User: My target is a bacterial GFA family protein, and my starting design is a 64-residue minibinder.

Target sequence: MSQLEGGCACGAVRYRLKSGPMFVHCCHCSDCQRQVGSAFVINALIETDRIEVLAGEIAPTAMPTDSGRPHLVYRCTGCGTTIWSDYGDRKVMSFLRATTLDDRAALSPDVHIFTRSKLPWVELPDGVRAYDVYYDMQKEWPAESLARREALLGPGR

Starting binder sequence: MPSIKEIILAGDDEAAKEEIRIYKEKNPEARAEFESILKEMIDQADENNEMYRILKEYLALLRA

Structure prediction before any mutation:
């Protein structure tokens, strides 16, 4: 049983993951680069109810998207560290910021996406699965992770 | 031969636009099937805003 704990930069927010994630992205898209102020963001896709908040207060900031559905970014109310986000206000699935874990190396990326906008001084490991834009989830996700997603979002999602 | 979905995911914009042009000139059933593929991809891409923008552009070109 994996017990992954993390928190915000100021220490007020503490959380625990009840399980490992379904899949881990390292996204190099320009929207992500701007939002996080870094060369990429590492998102662990996980059921929201598997993120247990142990201490502190978290609140969302609603960011607009081109679809008109909000990107809800959940942050420590004290220091503003993003802990997870919810694309489209689905409420049940979260994109956890993997580098807020105490063990920052615990969740390595399964894939790198949007490498067409990867910054030139970032070098990817040899043999890593990397995609200029995106990827086929049915081909890349483990069967168990696809089953978790289907249970969460329904068939074909 | 890569599928239209594989071409789009790979980011080969010129190849994707060529497939759109070809499919626009096919029968209505072929165009509807292509549109269905794009709509499915758009539903999934709401998890990445940049992918959403790319797919919406392709859908608009197919419909134009």
């Amino acid at each position: 049983m994996s017990q992954l704990e993390g928190g915000c930069a100021c220490g007020a927010v503490r959380y625990r993951l009840k399980s490992g994630p379904m899949f881990v992205h390292c996204c190099h898209c320009s929207d992500c680069q701007r939002q996080v102020g870094s060369a990429f963001v590492i998102n662990a896709l996980i059921e929201t109810d598997r993120i247990e908040v142990l201490a502190g207060e978290i609140a969302p900031t609603a960011m607009p998207t081109d679809s008109g559905r909000p990107h809800l970014v959940y942050r420590c109310t004290g220091c503003g560290t993003t802990i997870w986000s919810d694309y489209g206000d689905r409420k049940v699935m979260s994109f956890l910021r993997a580098t807020t874990l105490d063990d920052r190396a615990a969740l390595s990326p399964d894939v790198h996406i949007f490498t067409r906008s990867k910054l030139p001084w970032v070098e990817l490991p040899d043999g890593v699965r990397a995609y200029d834009v995106y990827y086929d989830m049915q081909k890349e996700w483990p069967a168990e992770s696809l089953a978790r997603r289907e249970a969460l979002l329904g068939p074909g999602r | 031969m890569p599928s239209i979905k594989e071409i789009i995911l790979a980011g080969d914009d010129e190849a994707a636009k060529e497939e759109i042009r070809i499919y626009k000139e096919k029968n209505p059933e072929a165009r509807a099937e292509f549109e269905s593929i794009l709509k499915e991809m758009i539903d999934q891409a709401d998890e990445n805003n940049e992918m959403y923008r790319i797919l919406k552009e392709y859908l608009a070109l197919l419909r134009a």

What is the site like?

Advisor: It mixes aromatic target residues (Tyr87, Phe95, Phe114, Tyr134) with charged ones (Asp31, Asp66, Arg69, Arg90, Arg116), many on loops. The binder meets it mainly through helix 4 and the preceding loop. Every structure and effect here comes from a computer prediction, not a measurement. Replaced residues are always the binder's, and the partners they touch are the target's.

User: The first trial is Leu9 to Gln with Ala10 to Leu, in helix 1. Leu9 lies against Tyr134, Tyr135 and Asp136 and shares a backbone hydrogen bond with Tyr134, while Ala10 grazes Asp132 and Val133. Is the variant at least as good as the start?

Advisor: No, it is predicted to fall short, so the start stays. It has no reliable pose. Polar Gln may suit the aromatic patch poorly, or Leu may crowd it.

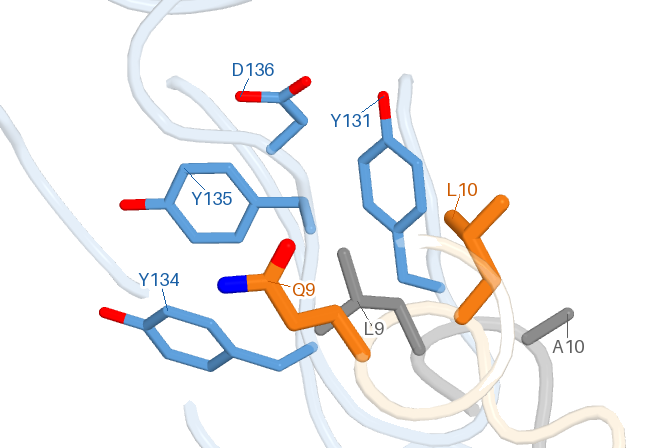
Leu9 to Gln and Ala10 to Leu near the target's Tyr134, Tyr135 and Asp136, with old side chains gray, new ones orange and target residues blue. The close-ups each come from a single predicted structure, whose polar contacts are dashed; only those that persist from model to model count as bonds in the text.

User: Ala45, in helix 3, has no lasting contact. With Ala45 to Tyr, is binding less or more avid?

Advisor: Far less avid in the prediction, and the variant is dropped. The binder finds no dependable placement, so contacts cannot tell us why.

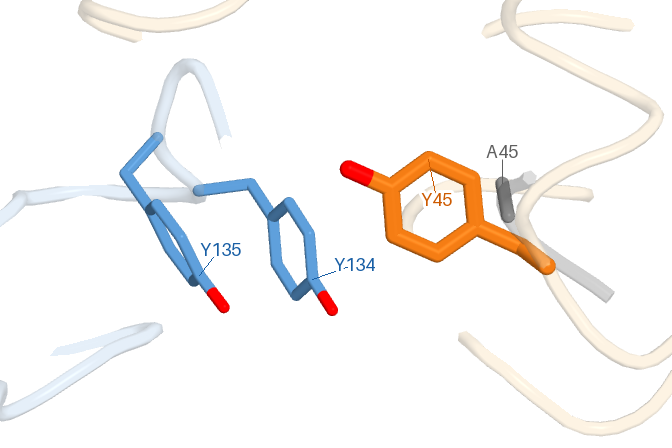
Ala45 to Tyr, overlaid on the earlier pose, beside the target's Tyr134 and Tyr135.

User: Now combine Ile42 to Leu, Ala45 to Tyr and Tyr52 to Asp. The first two make no regular contact, and Tyr52, in helix 4, rests on Asp66 and Ser67. Does this strengthen binding?

Advisor: Yes, predicted binding strengthens, making this the best design so far. Leu42 brushes Ser67, Tyr45 settles against Tyr134 and Met137, and Asp52 hydrogen-bonds to Ser67 and Tyr87. Tyr45 did badly alone, so it seems to need one or both companions, perhaps because a smaller residue at 52 lets the binder reseat.

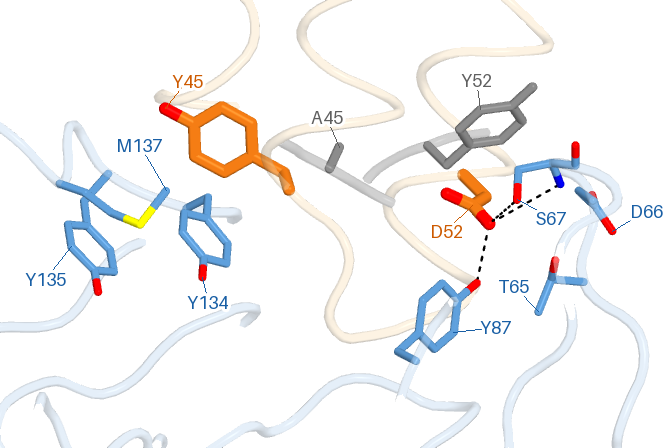
Tyr52 to Asp and Ala45 to Tyr with the target's Ser67, Tyr87, Tyr134 and Met137.

User: Leu9 now sits on Tyr134, Leu42 brushes Ser67, and the loop's Asp46 forms a salt bridge with Arg90. After Leu9 to Val, Leu42 to Ile and Asp46 to Ile, how avid is binding?

Advisor: Less avid, the model suggests, so none is kept. Val9 retains the backbone bond to Tyr134, and both isoleucines make backbone bonds to Arg69. These three beta-branched residues may constrain the backbone awkwardly, but their effects cannot be separated.

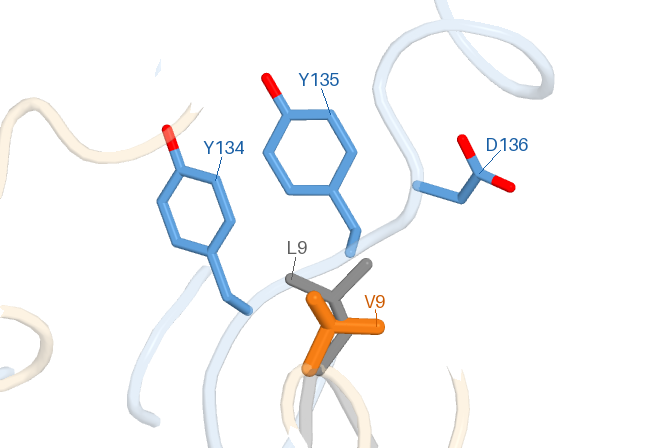
Leu9 to Val beside the target's Tyr134, Tyr135 and Asp136.

User: Lys56, in helix 4, leans on Asp66. Does Lys56 to Val hold its own against the best design so far?

Advisor: Yes, it is predicted to surpass it, and is carried forward. Val56 rests on Ser67 instead. A compact side chain may fit this target loop better, though the contacts explain little.

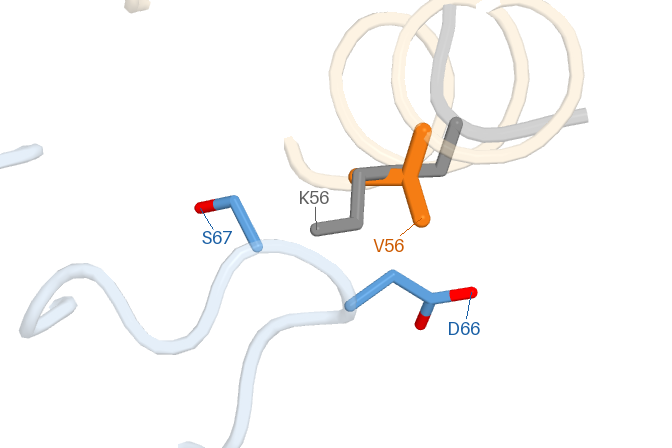
Lys56 to Val near the target's Asp66 and Ser67.

User: Take Asn48 to Phe, Asn49 to Lys and Glu50 to Ser, where helix 4 begins. Asn48 and Glu50 both touch Cys29 and Phe114, Glu50 also bonds with Ser30 and Arg116, and Asn49 hydrogen-bonds to Asp66 and Tyr87. Less or more avid?

Advisor: Much less avid, as modelled, and all three are discarded. Phe48 shifts toward Asp31, Cys32, Gln35 and His71. Lys49 bonds to the Pro64 backbone, and Ser50 to Asp31. Losing the original polar network, including the Arg116 salt bridge, is a plausible cause.

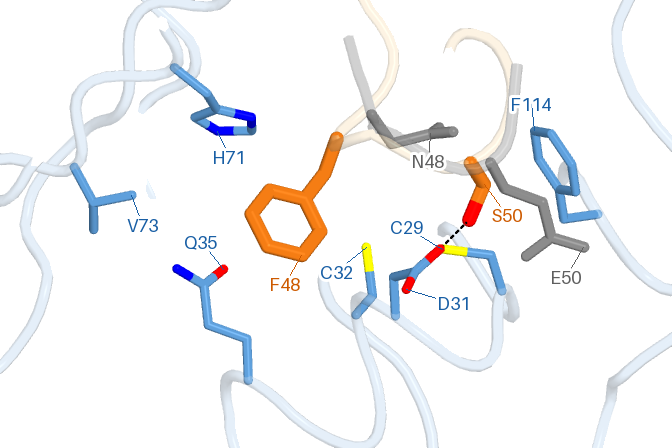
Asn48 to Phe and Glu50 to Ser among the target's Cys29, Asp31, Cys32 and Phe114.

User: In helix 3, Asp43 pairs with Arg157 and Gln44 touches Met137 and Arg149. Asn48 lies against Cys29 and Phe114. Do Asp43 to Tyr, Gln44 to Tyr and Asn48 to Gly strengthen binding?

Advisor: No, computed binding gets weaker, so they are set aside. Tyr44 reaches Arg157, but Tyr43 cannot form the salt bridge, and Gly48 only skims His71 and Tyr87. Either loss could matter.

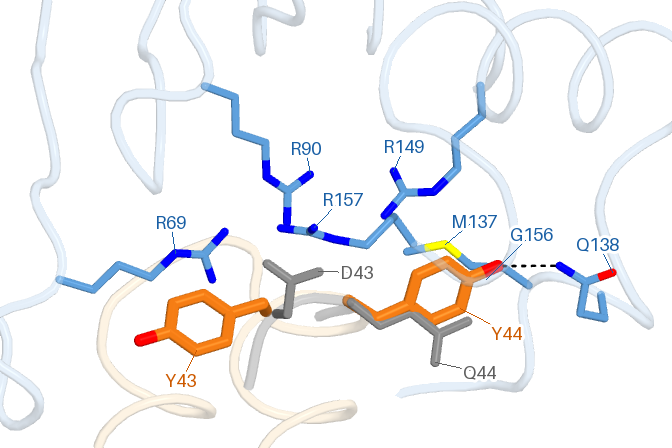
Gln44 to Tyr and Asp43 to Tyr with the target's Arg90, Met137, Arg149 and Arg157.

User: After Asn48 to His alone, at that spot against Cys29 and Phe114, is binding more or less avid?

Advisor: Less avid, going by the prediction, and Asn48 stays. His48 keeps both partners and adds Cys27 and Cys32, yet the binder's Asp52 loses a salt bridge to Arg69. The larger ring may nudge the interface out of place.

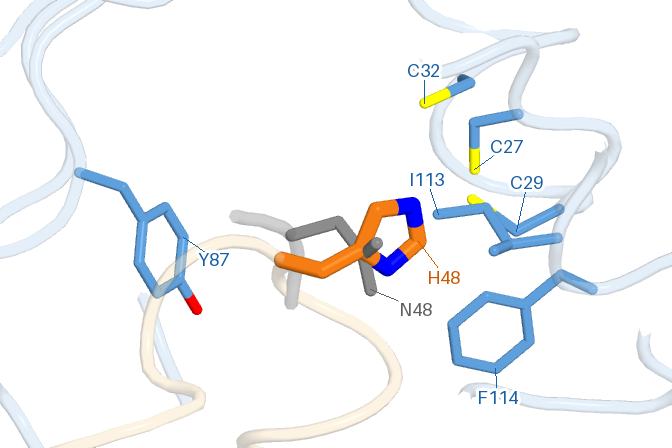
Asn48 to His among the target's Cys27, Cys29, Cys32 and Phe114.

User: In the loop, Asp46 pairs with Arg90, while Glu47 hydrogen-bonds to His25, Asn43 and Tyr134 and touches Phe95. Can Asp46 to Gly with Glu47 to Asn match the best design so far?

Advisor: Yes, the pair is predicted to beat it and takes its place. The Gly46 backbone bonds to Arg69, and Asn47 bonds to Arg90 and Tyr134 while staying on Phe95. Glycine may ease the turn, and neutral Asn may be easier to bury than Glu, but the credit cannot be divided.

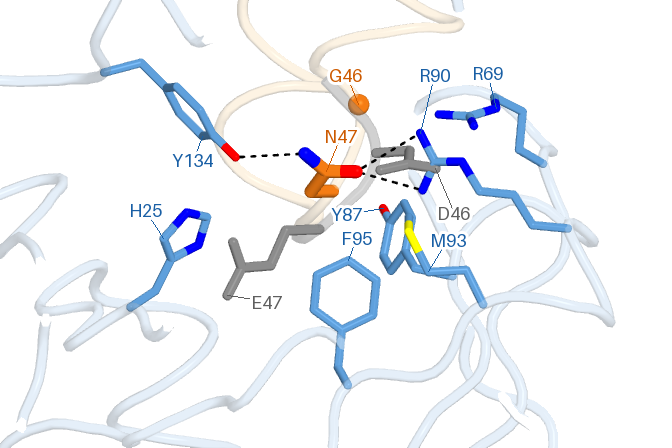
Glu47 to Asn and Asp46 to Gly with the target's Arg69, Arg90, Phe95 and Tyr134.

User: Consider Gln44 to Asp, Asn47 to Phe and Asn49 to Phe. Gln44 contacts Arg149, Gly156 and Arg157, Asn47 bonds to Arg90 and Tyr134, and Asn49 to Asp31, Asp66 and Tyr87. Less or more avid?

Advisor: Less avid, by the model, so nothing changes. Asp44 keeps only its backbone bond to Arg149. Phe47 lies against Arg90, Met93 and Phe95, and Phe49 against Asp31, Thr65 and Tyr87. This packing probably cannot repay the lost hydrogen bonds.

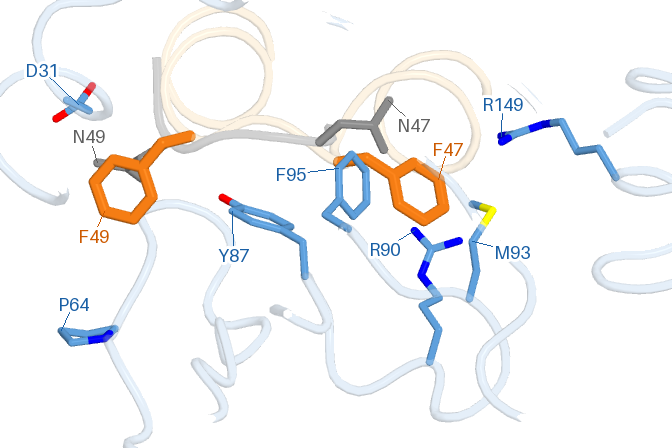
Asn49 to Phe and Asn47 to Phe near the target's Asp31, Tyr87, Arg90 and Phe95.

User: Does Asn47 to Phe by itself, where Asn bonds to Arg90 and Tyr134, strengthen binding?

Advisor: No, predicted binding weakens sharply, and Asn47 stays. The ring nestles among Tyr87, Phe95 and Tyr134 but makes neither hydrogen bond. Despite its aromatic lining, this pocket appears to favor a small polar residue.

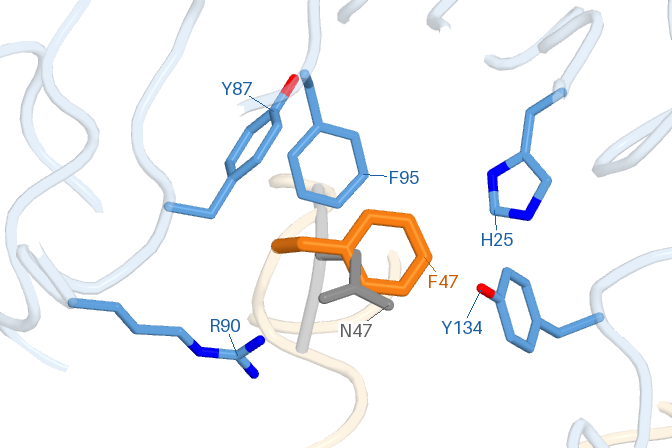
Asn47 to Phe among the target's Tyr87, Arg90, Phe95 and Tyr134.

User: Gly46 meets Arg69 through its backbone. After Gly46 to Gln, is binding more or less avid?

Advisor: Less avid, the prediction suggests, so Gly46 remains. Gln46 touches and bonds to both Arg69 and Arg90, but the binder's Leu42 stops packing on Arg69 and its Asp43 loses a bond to Arg90. A side chain here may displace its neighbors.

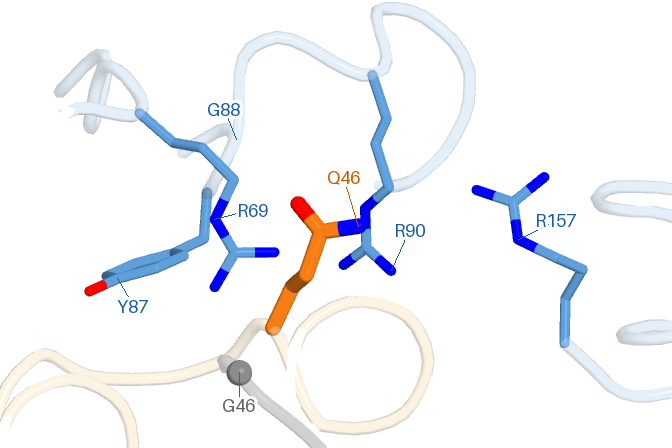
Gly46 to Gln near the target's Arg69 and Arg90.

User: In helix 4, Ile54 rests on Phe114 and Val56 on Ser67. Is Ile54 to Val with Val56 to Ala at least as good as the best design so far?

Advisor: No, it is predicted to fall far short and is dropped. Val54 loses steady contact and Ala56 hardly reaches Ser67, so the shorter side chains probably leave gaps.

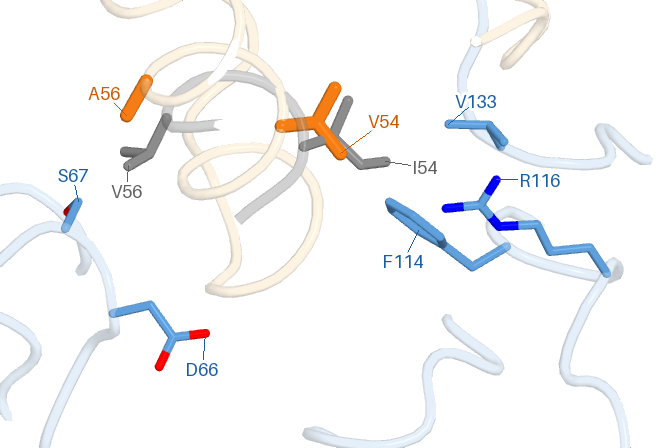
Ile54 to Val and Val56 to Ala near the target's Phe114 and Ser67.

User: Glu40, in helix 3, grazes Gly156, and Asn47 bonds to Arg90 and Tyr134. Is Glu40 to Asp with Asn47 to Phe less or more avid?

Advisor: Far less avid in the model, and neither is kept. Asp40 has no lasting contact, while Phe47 sits among His25, Tyr87, Phe95 and Tyr134. The missing hydrogen bonds at 47 are again the likely cost.

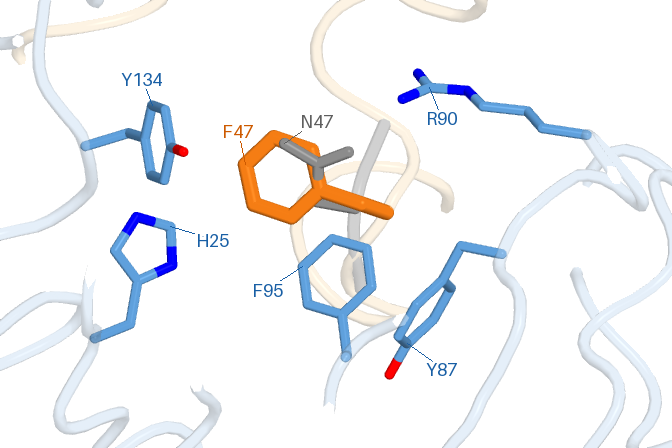
Asn47 to Phe with the target's His25, Tyr87, Phe95 and Tyr134.

User: Tyr58, in helix 4, makes no regular contact. Does Tyr58 to Leu, with Asn47 to Phe in that same pocket, strengthen binding?

Advisor: No, computed binding is much weaker, so both are dropped. Leu58 also stays clear of the target, and Phe47 meets Arg90, Met93 and Phe95 without hydrogen bonds. Phe47 alone could account for the decline.

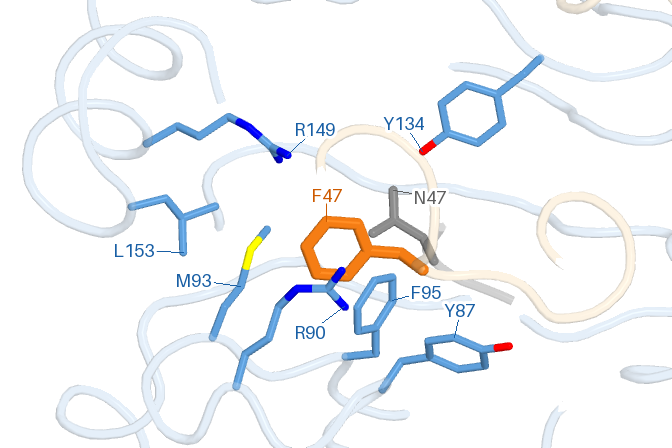
Asn47 to Phe beside the target's Arg90, Met93 and Phe95.

User: Gln44 bonds to Arg149 and Gly156, Asn49 to Asp31, Asp66 and Tyr87, and Met51, in helix 4, lies on Phe114 and Tyr134. After Gln44 to Trp, Asn49 to Tyr and Met51 to Leu, how avid is binding?

Advisor: Less avid, as predicted, and the best design so far stands. Leu51 keeps both partners. Trp44 spreads over Arg90, Leu153 and Arg157, while the binder's Asp43 loses its Arg157 salt bridge. Tyr49 bonds to Gln35 and His71 instead of the aspartates. The bulky rings may disrupt better polar pairings.

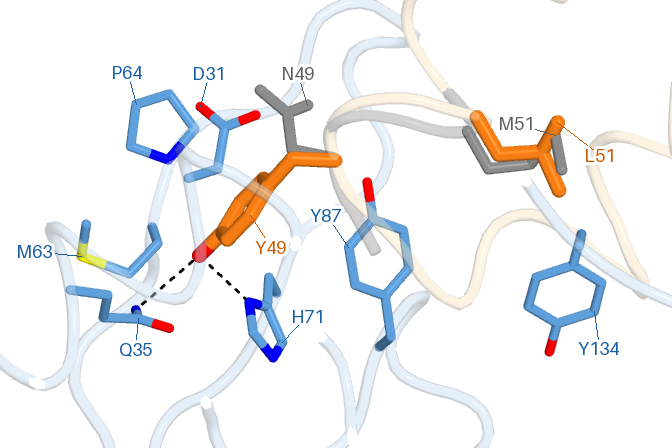
Asn49 to Tyr and Met51 to Leu with the target's Asp31, Gln35, His71 and Tyr134.

User: Which design is best overall?

Advisor: The one carrying Ile42 to Leu, Ala45 to Tyr, Asp46 to Gly, Glu47 to Asn, Tyr52 to Asp and Lys56 to Val. It is predicted to bind far better than the start, with a confidently modelled interface.

Final sequence: MPSIKEIILAGDDEAAKEEIRIYKEKNPEARAEFESILKEMLDQYGNNNEMDRILVEYLALLRA

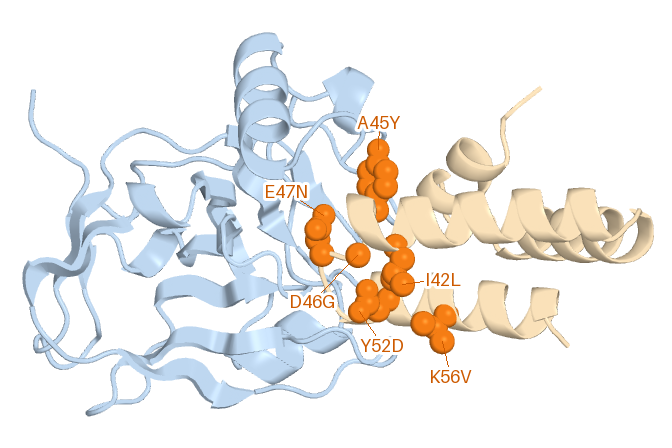
The final complex, with the target pale blue, the binder pale orange and side chains that differ from the start as orange spheres.

User: What does this target want from a binder?

Advisor: The predictions favor a compact, polar turn into helix 4: Gly46 beside the target's Arg69, Asn47 bonding to Arg90 and Tyr134, Asn48 against Phe114, and Asn49 bonding to Asp31 and Asp66. Complementary charges surround it, with the binder's Asp43, Glu50 and Asp52 facing Arg157, Arg116 and Arg69, and its Arg53 facing Asp31 and Asp66.

Hydrophobic packing completes the interface: the binder's Leu9 and Tyr45 on the target's Tyr134, Met51 and Ile54 on Phe114, and Val56 on Ser67. Tyr45 is favored only in company, here with Leu42 and Asp52.

The predictions argue against rings at binder positions 47 to 49, especially Phe47, against Gln at 46, and against shortening 54 and 56 together. Extra contacts are no gain here when they displace well-placed hydrogen bonds.